The target is the chaperone modulatory protein CbpM from Azospirillaceae. Its binding site is a long, mostly helical surface, rich in leucine and valine and dotted with charged side chains. The binder is a 77-residue miniprotein with three helices.

Target sequence: MGTLTLLTLEAVCARFPDVGEQDIHWWVTQGWVRPDGPLAPEHAADWRFHPVDVARVALIRDLRHDMGVADDTLPLVLSLIDQVYSLRAALHGVAGVLDRLPPEVRQTVLAITEEVDPSGP

Starting binder sequence: MSIKGMSIEELVEEFKEIFEEFKRRSEEVMNRIRDVLEEHGLSDEEIEKVFKDMRKIDEVLVKEFDPEVQKILLKIL

Here is the predicted structure of the unmutated complex.
Amino acid sequence: MGTLTLLTLEAVCARFPDVGEQDIHWWVTQGWVRPDGPLAPEHAADWRFHPVDVARVALIRDLRHDMGVADDTLPLVLSLIDQVYSLRAALHGVAGVLDRLPPEVRQTVLAITEEVDPSGP
Amino acid sequence: MSIKGMSIEELVEEFKEIFEEFKRRSEEVMNRIRDVLEEHGLSDEEIEKVFKDMRKIDEVLVKEFDPEVQKILLKIL
């Protein structure tokens, strides 16, 4: 249970009234949003969106709807953003190790992390 | 002290190297994102909004960890 709130496609569309189900289907088909469940559009009723997926929908909506990024440019922008989150996924795995260490060991590692990133530029 | 064949000093160095590599590579890609968005005519304000949206995703990603870990991760993201 990494997250406690899973949304259906219907709930995601209710949260973002300017985003249609067809938009979400398209974004999932492109791999830009990856809910739990079989990703083929005929299985959309089975999709479950974690909070990270909902935040991803919000990002794509802002790019496309509010800022007018063209549909043929979205793949480039989202690919670059995905590169950032691929790096962060590795860090997330490392953080999982930190979270499972005995508290005294964890505090020692975190204290040294402060030294790596001193408060100055 | 040792955890499964690594000393605490080895663990610290491993984490430090990972965090430094993450920051370097992340900044490189973030600069590329800014360049692409500027090329497509987004204002500084709109680009800031994009980075703010990306930050919201970061905040969700760290939510499952202890608060101490969350705080440190958000410093280095």

All structures and binding outcomes here are computer predictions, not measurements. Each variant is made from the best design so far, called the reference, and compared with it. Mutations always refer to the binder.

What does E20L+R32V+I33N do to the starting design? This helix 1 variant is predicted to impair binding. In the reference, E20 touches target V116, R32 lies against target L80, and I33 meets target L80 and I81. The variant cannot be placed reliably on the target, so its new contacts are unknown. A polar asparagine facing leucine and isoleucine is a plausible liability, but its effect cannot be separated from the other mutations.

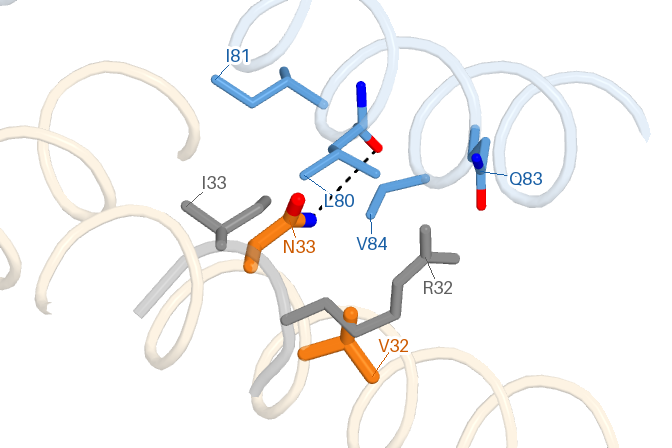
I33N and R32V near target L80, I81, Q83 and V84, with old side chains in gray, new ones in orange and target residues in blue. Throughout, dashed lines are the polar contacts of just the one model drawn; a bond that most other predictions lack is treated as absent in the text.

How does M54I fare in helix 2? It is predicted to impair binding. M54 reaches among target L59, I81, V84 and Y85, and its backbone hydrogen bonds to Y85. There is no dependable model of the mutant complex. Isoleucine is also hydrophobic, but it is shorter and branches near the backbone, so it may fit this space less well than flexible methionine.

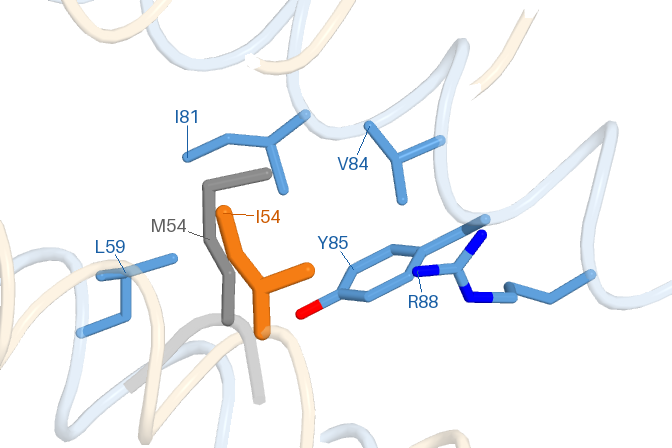
M54I with target L59, I81, V84, Y85 and R88.

What about D58W, a turn further along? The mutation is predicted to impair binding, and the starting design remains the reference. D58 forms a salt bridge with target R88. Tryptophan gives up the negative charge and adds considerable bulk. Either could matter, though the variant's position on the target is too uncertain to tell.

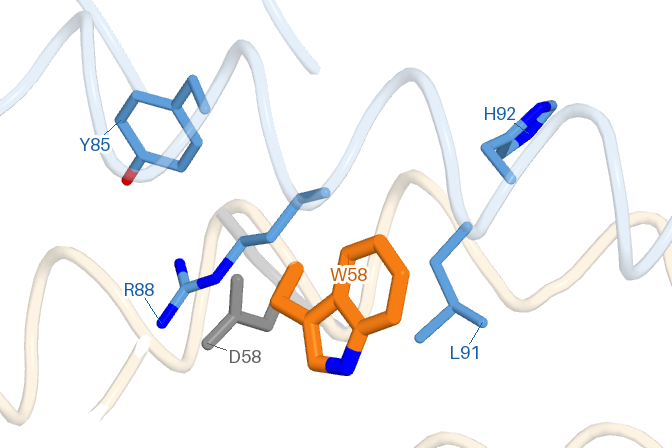
D58W beside target Y85, R88, L91 and H92.

What happens with L77Y, at the binder's C-terminus? It is predicted to improve binding greatly and becomes the reference. L77 simply rests against target R88. Y77 keeps that contact, adds a backbone hydrogen bond to it, touches target L91 and hydrogen bonds to target H92. Tyrosine offers both a broad ring and a polar tip, which probably suits this mixed patch. Elsewhere, binder I72 picks up target E114, while binder V29 and R32 lose target L80.

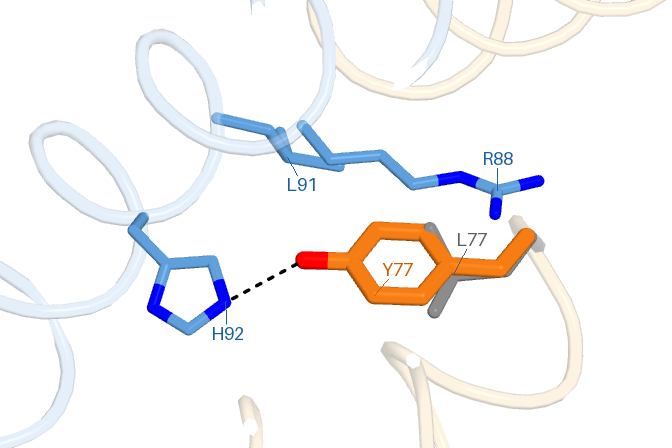
L77Y with target R88, L91 and H92.

How does helix 2 respond to L61E? This mutation is predicted to improve binding and is carried forward. L61 touches target V52 and Y85, whereas E61 keeps only V52. Binder F15 gains target V97, and binder D58 loses a hydrogen bond to target Y85. These contacts do not readily explain the gain, but the position evidently need not be hydrophobic.

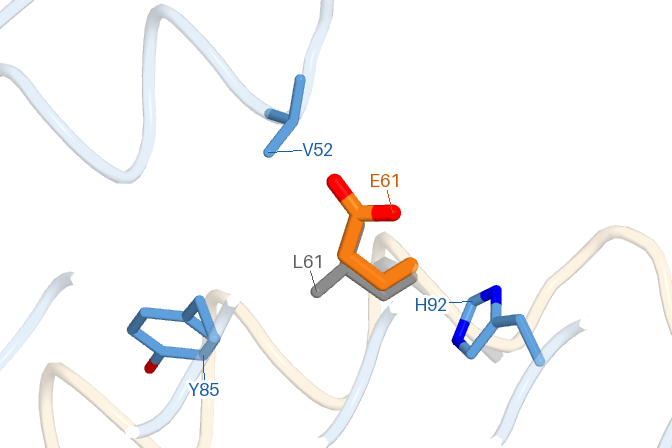
L61E near target V52, Y85 and H92.

What comes of combining L42H+V60L+D66S? Together they are predicted to improve binding, and all three join the reference. In the loop after helix 1, H42 keeps leucine's contacts with target M67 and V69. In helix 2, L60 meets target P51 and V52, as valine does.

The clearest chemical change is in the next loop, where binder D66 sits near target D99, one negative charge beside another. S66 instead hydrogen bonds to D99 through both backbone and side chain. Trading repulsion for hydrogen bonding is an attractive explanation, although serine is not tested alone and contacts also shift along helices 1 and 3.

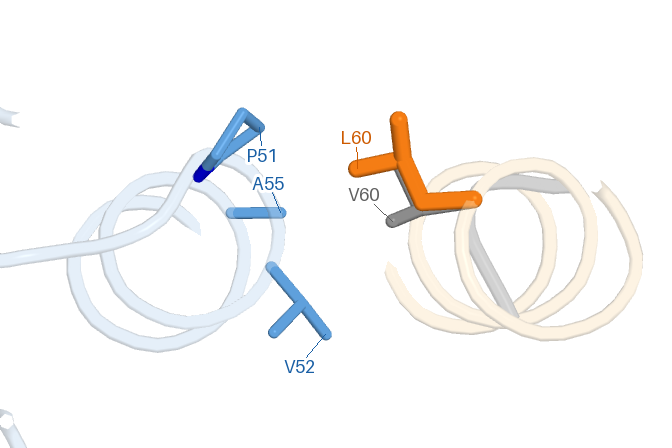
V60L beside target P51, V52 and A55.

Where does E46L+I57M+D58Q lead? These helix 2 mutations are predicted to impair binding severely. L46 retains the contact with target M67. M57 keeps target A55, R56 and Y85 but lets go of L59, as does binder D53. Q58 still touches target R88, without the salt bridge. Losing that charge pair would fit the D58W result too, but poorer coverage of target L59 may share the blame.

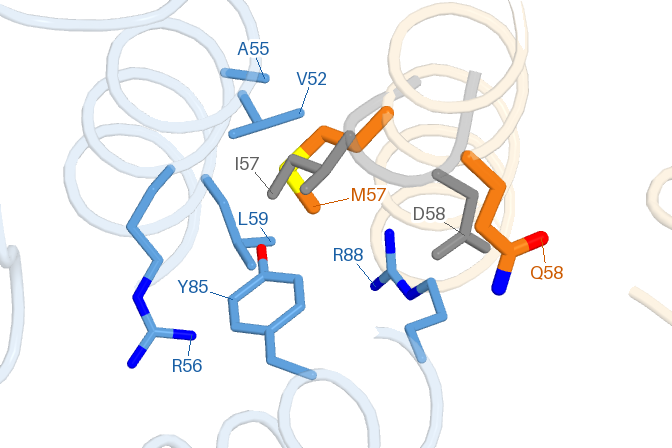
I57M and D58Q with target V52, A55, R56, L59, Y85 and R88.

What does an aromatic ring do in L60F? Predicted binding is about the same, so leucine stays. F60 adds target A55 to the existing contacts with P51 and V52. Meanwhile, binder Y77 trades its hydrogen bond to target H92 for one to the backbone of target R88. There seems to be room for a larger hydrophobic group here, with no net reward.

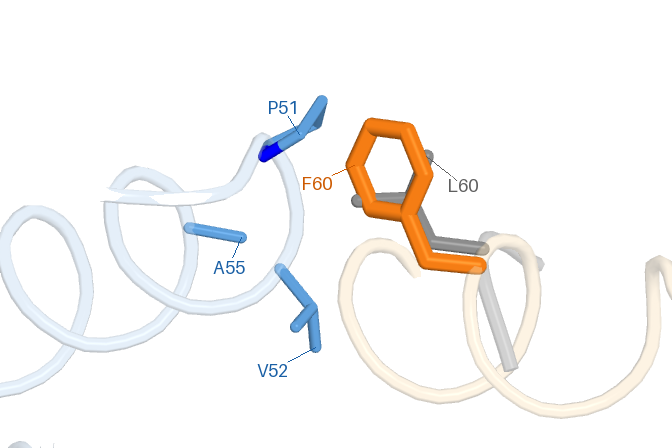
L60F against target P51, V52 and A55.

How does F15W+L37E+D53L compare? It is predicted to impair binding by a wide margin. In helix 1, F15 nestles among target V94, L98, L101, V105 and V109. W15 keeps V94 and L98 but exchanges the others for target L91 and T113, hydrogen bonding to the latter. L37E retains target M67 and loses V77, putting a charge on a greasy surface. In helix 2, D53L keeps target L59 and removes a like charge beside target D62. Any benefit there is presumably outweighed by disturbed packing at position 15, position 37 or both.

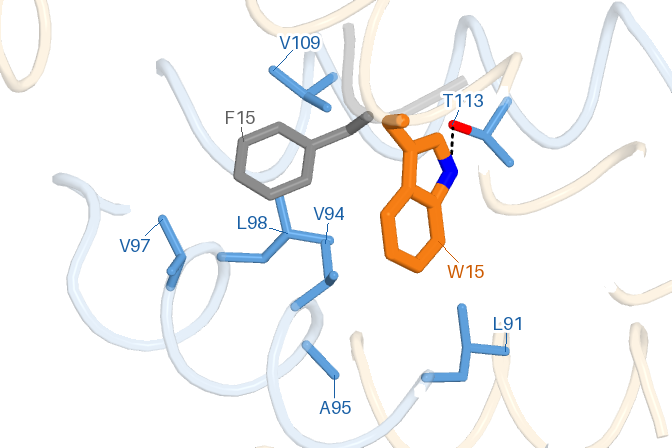
F15W among target L91, V94, L98, V109 and T113.

What is the effect of S26L+V29T+M54I? The combination is predicted to impair binding sharply. In helix 1, L26 makes fuller contact with target V84 and L87 than serine does, while T29 keeps V84 but loses target L80. I54 holds only target I81, giving up L59, V84 and Y85 along with the backbone hydrogen bond. Nearby, binder I57 loses target R56 and L59. Given its earlier result alone, M54I is a likely contributor.

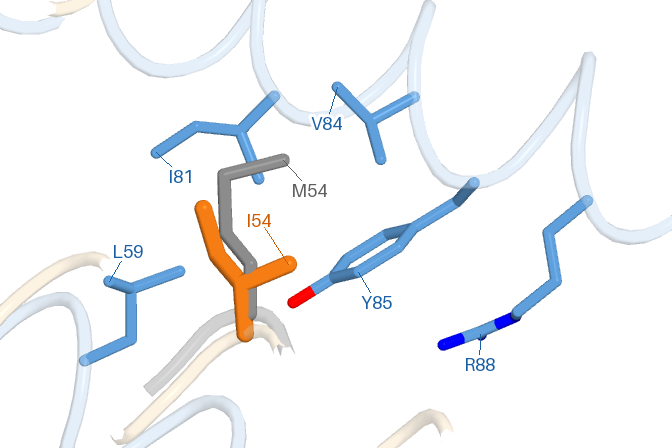
M54I surrounded by target L59, I81, V84, Y85 and R88.

What if K49L removes a charge from helix 2? Binding is predicted to stay much the same, and the reference keeps lysine. K49 forms a salt bridge with target D62, while leucine merely lies against that residue. This salt bridge appears dispensable, perhaps because water competes well for exposed charges.

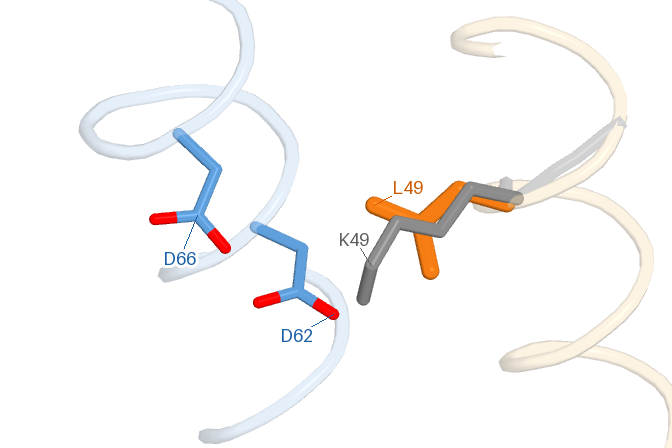
K49L near target D62 and D66.

And if K23R swaps one positive side chain for another? This helix 1 mutation leaves predicted binding essentially unchanged and is not kept. K23 touches target P118, whereas arginine only grazes target T113, V116 and D117. Neither side chain seems to provide an important anchor.

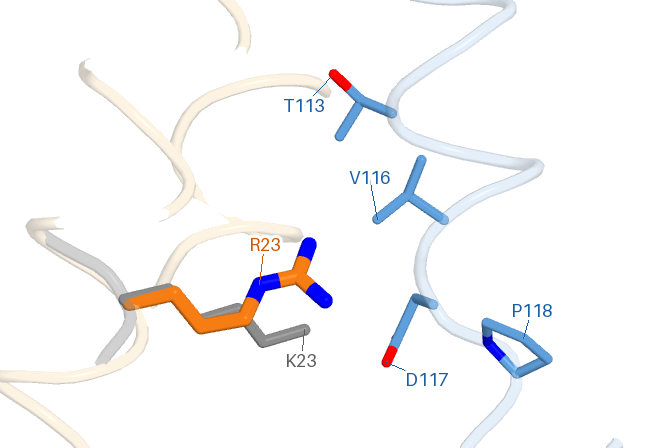
K23R with target T113, V116, D117 and P118.

Does R55Y make a difference? No real change in binding is predicted, so the reference stands. Neither arginine nor tyrosine makes lasting contact with the target. Although position 55 follows binder M54, consecutive residues in a helix point about 100 degrees apart and can have very different roles.

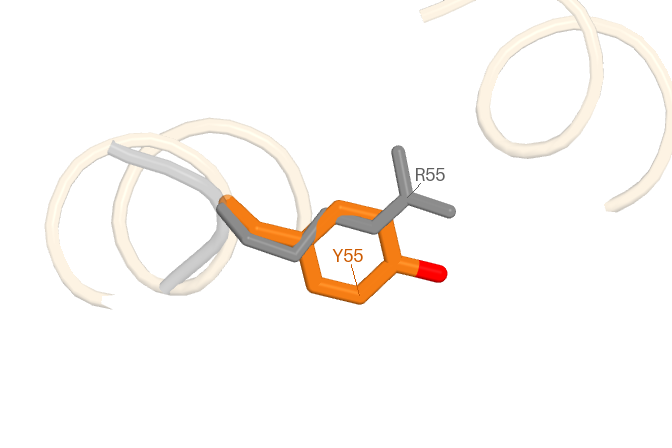
R55Y, with no target residue close enough to be drawn.

How does the first loop take H42E? The mutation is predicted to impair binding. H42 touches target M67 and V69, but glutamate keeps only M67, and binder I57 also loses target L59. Both leucine and the mostly neutral histidine reach V69, suggesting that this nonpolar patch is a poor home for a full negative charge.

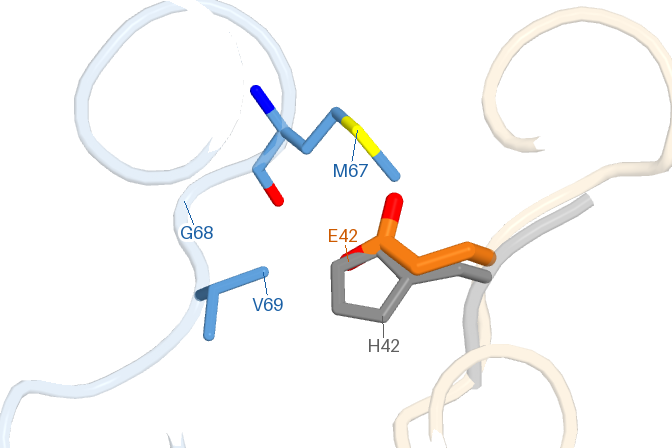
H42E beside target M67, G68 and V69.

What does the extra carbon of V29L do in helix 1? Predicted binding holds about level, and valine stays. V29 contacts target L80 and V84, while leucine contacts Q83 and V84. Binder S26 also gains a hydrogen bond to target R88. The result looks like an exchange of similarly useful contacts.

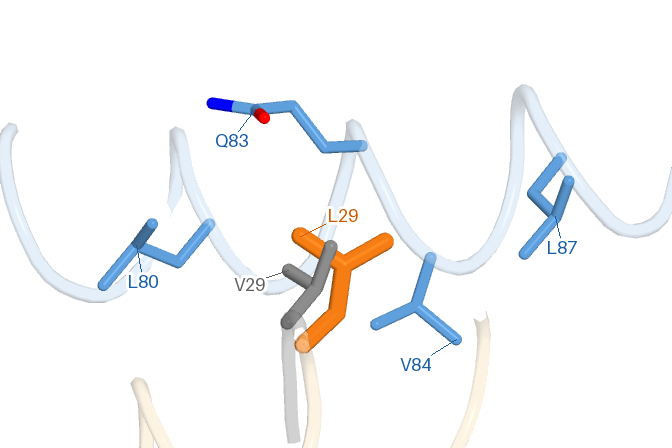
V29L with target L80, Q83, V84 and L87.

What follows from shortening an acid with E61D? The effect on binding is predicted to be neutral, so glutamate remains. E61 touches target V52, while D61 instead hydrogen bonds to target H92. Binder Y77 loses its own bond to that histidine, so the new interaction may simply replace an old one.

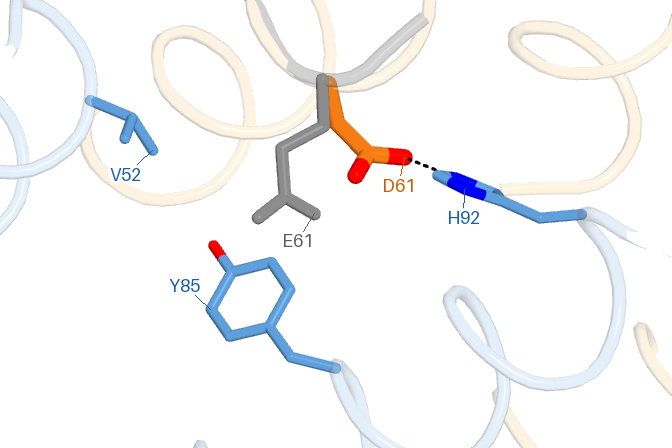
E61D near target V52, Y85 and H92.

How does lysine compare with methionine in M54K? It is predicted to impair binding strongly. Of methionine's partners on the target, L59, I81, V84 and Y85, lysine keeps only V84, and its positive charge lands near target R88. Lysine is long and flexible too, so reach alone seems insufficient. Together with M54I, this suggests that both shape and nonpolar character matter here.

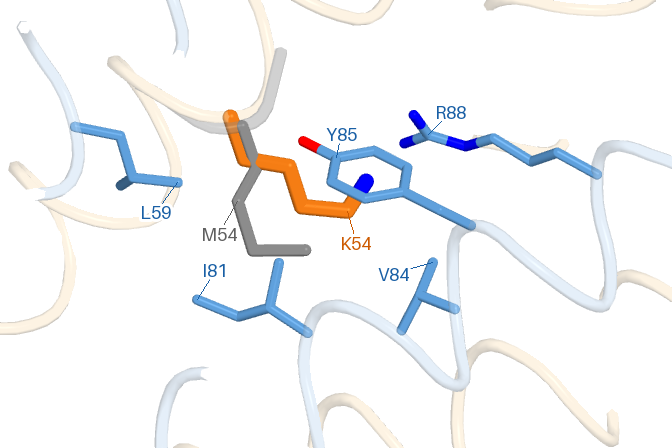
M54K among target L59, I81, V84, Y85 and R88.

What does S26Q bring to helix 1? Predicted binding scarcely moves, and the mutation is left out. Serine only brushes target V84, L87 and R88, whereas glutamine hydrogen bonds to R88. Other contacts reshuffle: binder I76 gains target L91, for example, while binder F19 loses target L98. The gains and losses may cancel.

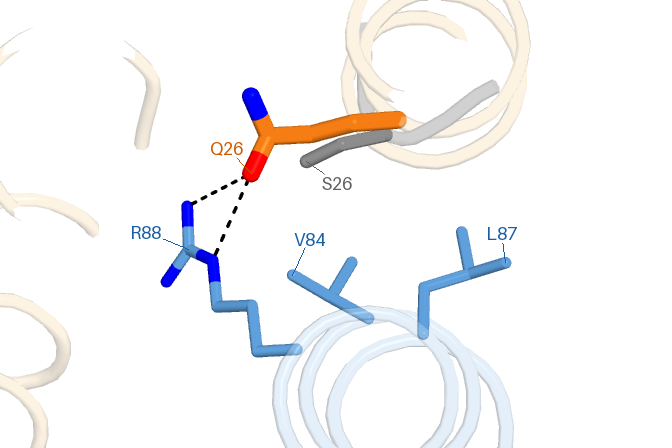
S26Q beside target V84, L87 and R88.

What about R25F, one residue earlier? It is predicted to leave binding about as it is, so arginine stays. Both side chains lie against target L87. The hydrocarbon stem of arginine may already supply as much useful contact as a ring can here.

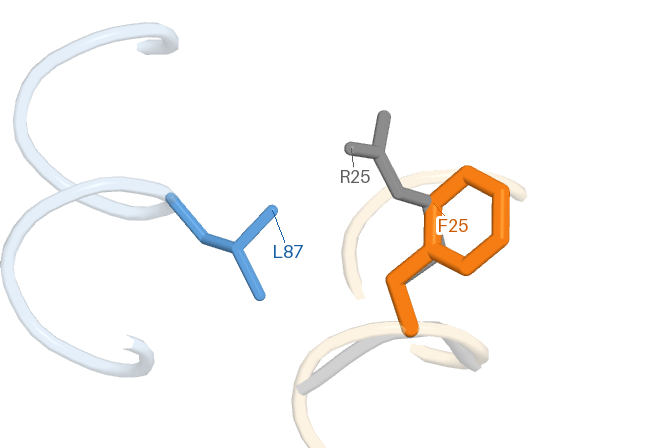
R25F with target L87.

The best design overall carries L42H+V60L+L61E+D66S+L77Y and is predicted to bind far better than the start.

Final binder sequence: MSIKGMSIEELVEEFKEIFEEFKRRSEEVMNRIRDVLEEHGHSDEEIEKVFKDMRKIDELEVKEFSPEVQKILLKIY

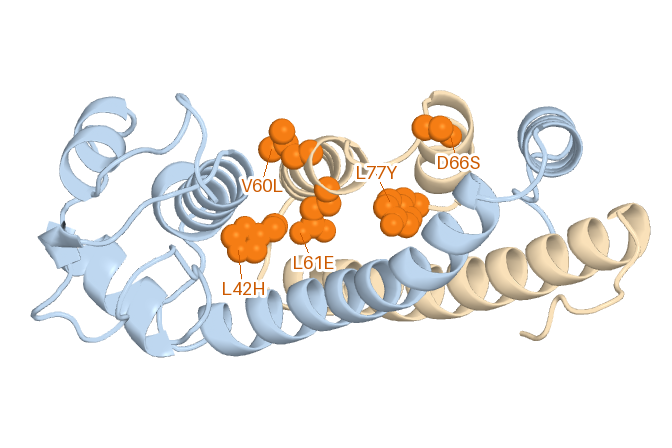
The whole final complex, with the target in pale blue, the binder in pale orange and side chains that differ from the start as orange spheres.

For this target, the predictions favor a long hydrophobic face with well-placed polar partners. On binder helix 1, F15, F19 and F22 cover the target from L87 to V109, while I33 and L37 meet target L80, I81 and V77. Positions 15, 33 and 37 look worth preserving, though the evidence comes from combined mutations. On helix 2, the clearest preference is for flexible, nonpolar methionine at 54, with I57 alongside it and an aspartate at 58 facing target R88.

Tyrosine at binder position 77, against target R88 and H92, gives the largest predicted gain. Position 61 favors an acid over leucine, with either length serving. Serine at 66, facing target D99, belongs to a favorable set with histidine at 42 and leucine at 60, where phenylalanine does about as well. Binder positions 23, 25, 26, 29, 49 and 55 tolerate the single mutations tried. The predictions argue against isoleucine or lysine at 54, tryptophan at 58 and glutamate at 42, and more tentatively against polar side chains at 33 and 37 or tryptophan at 15.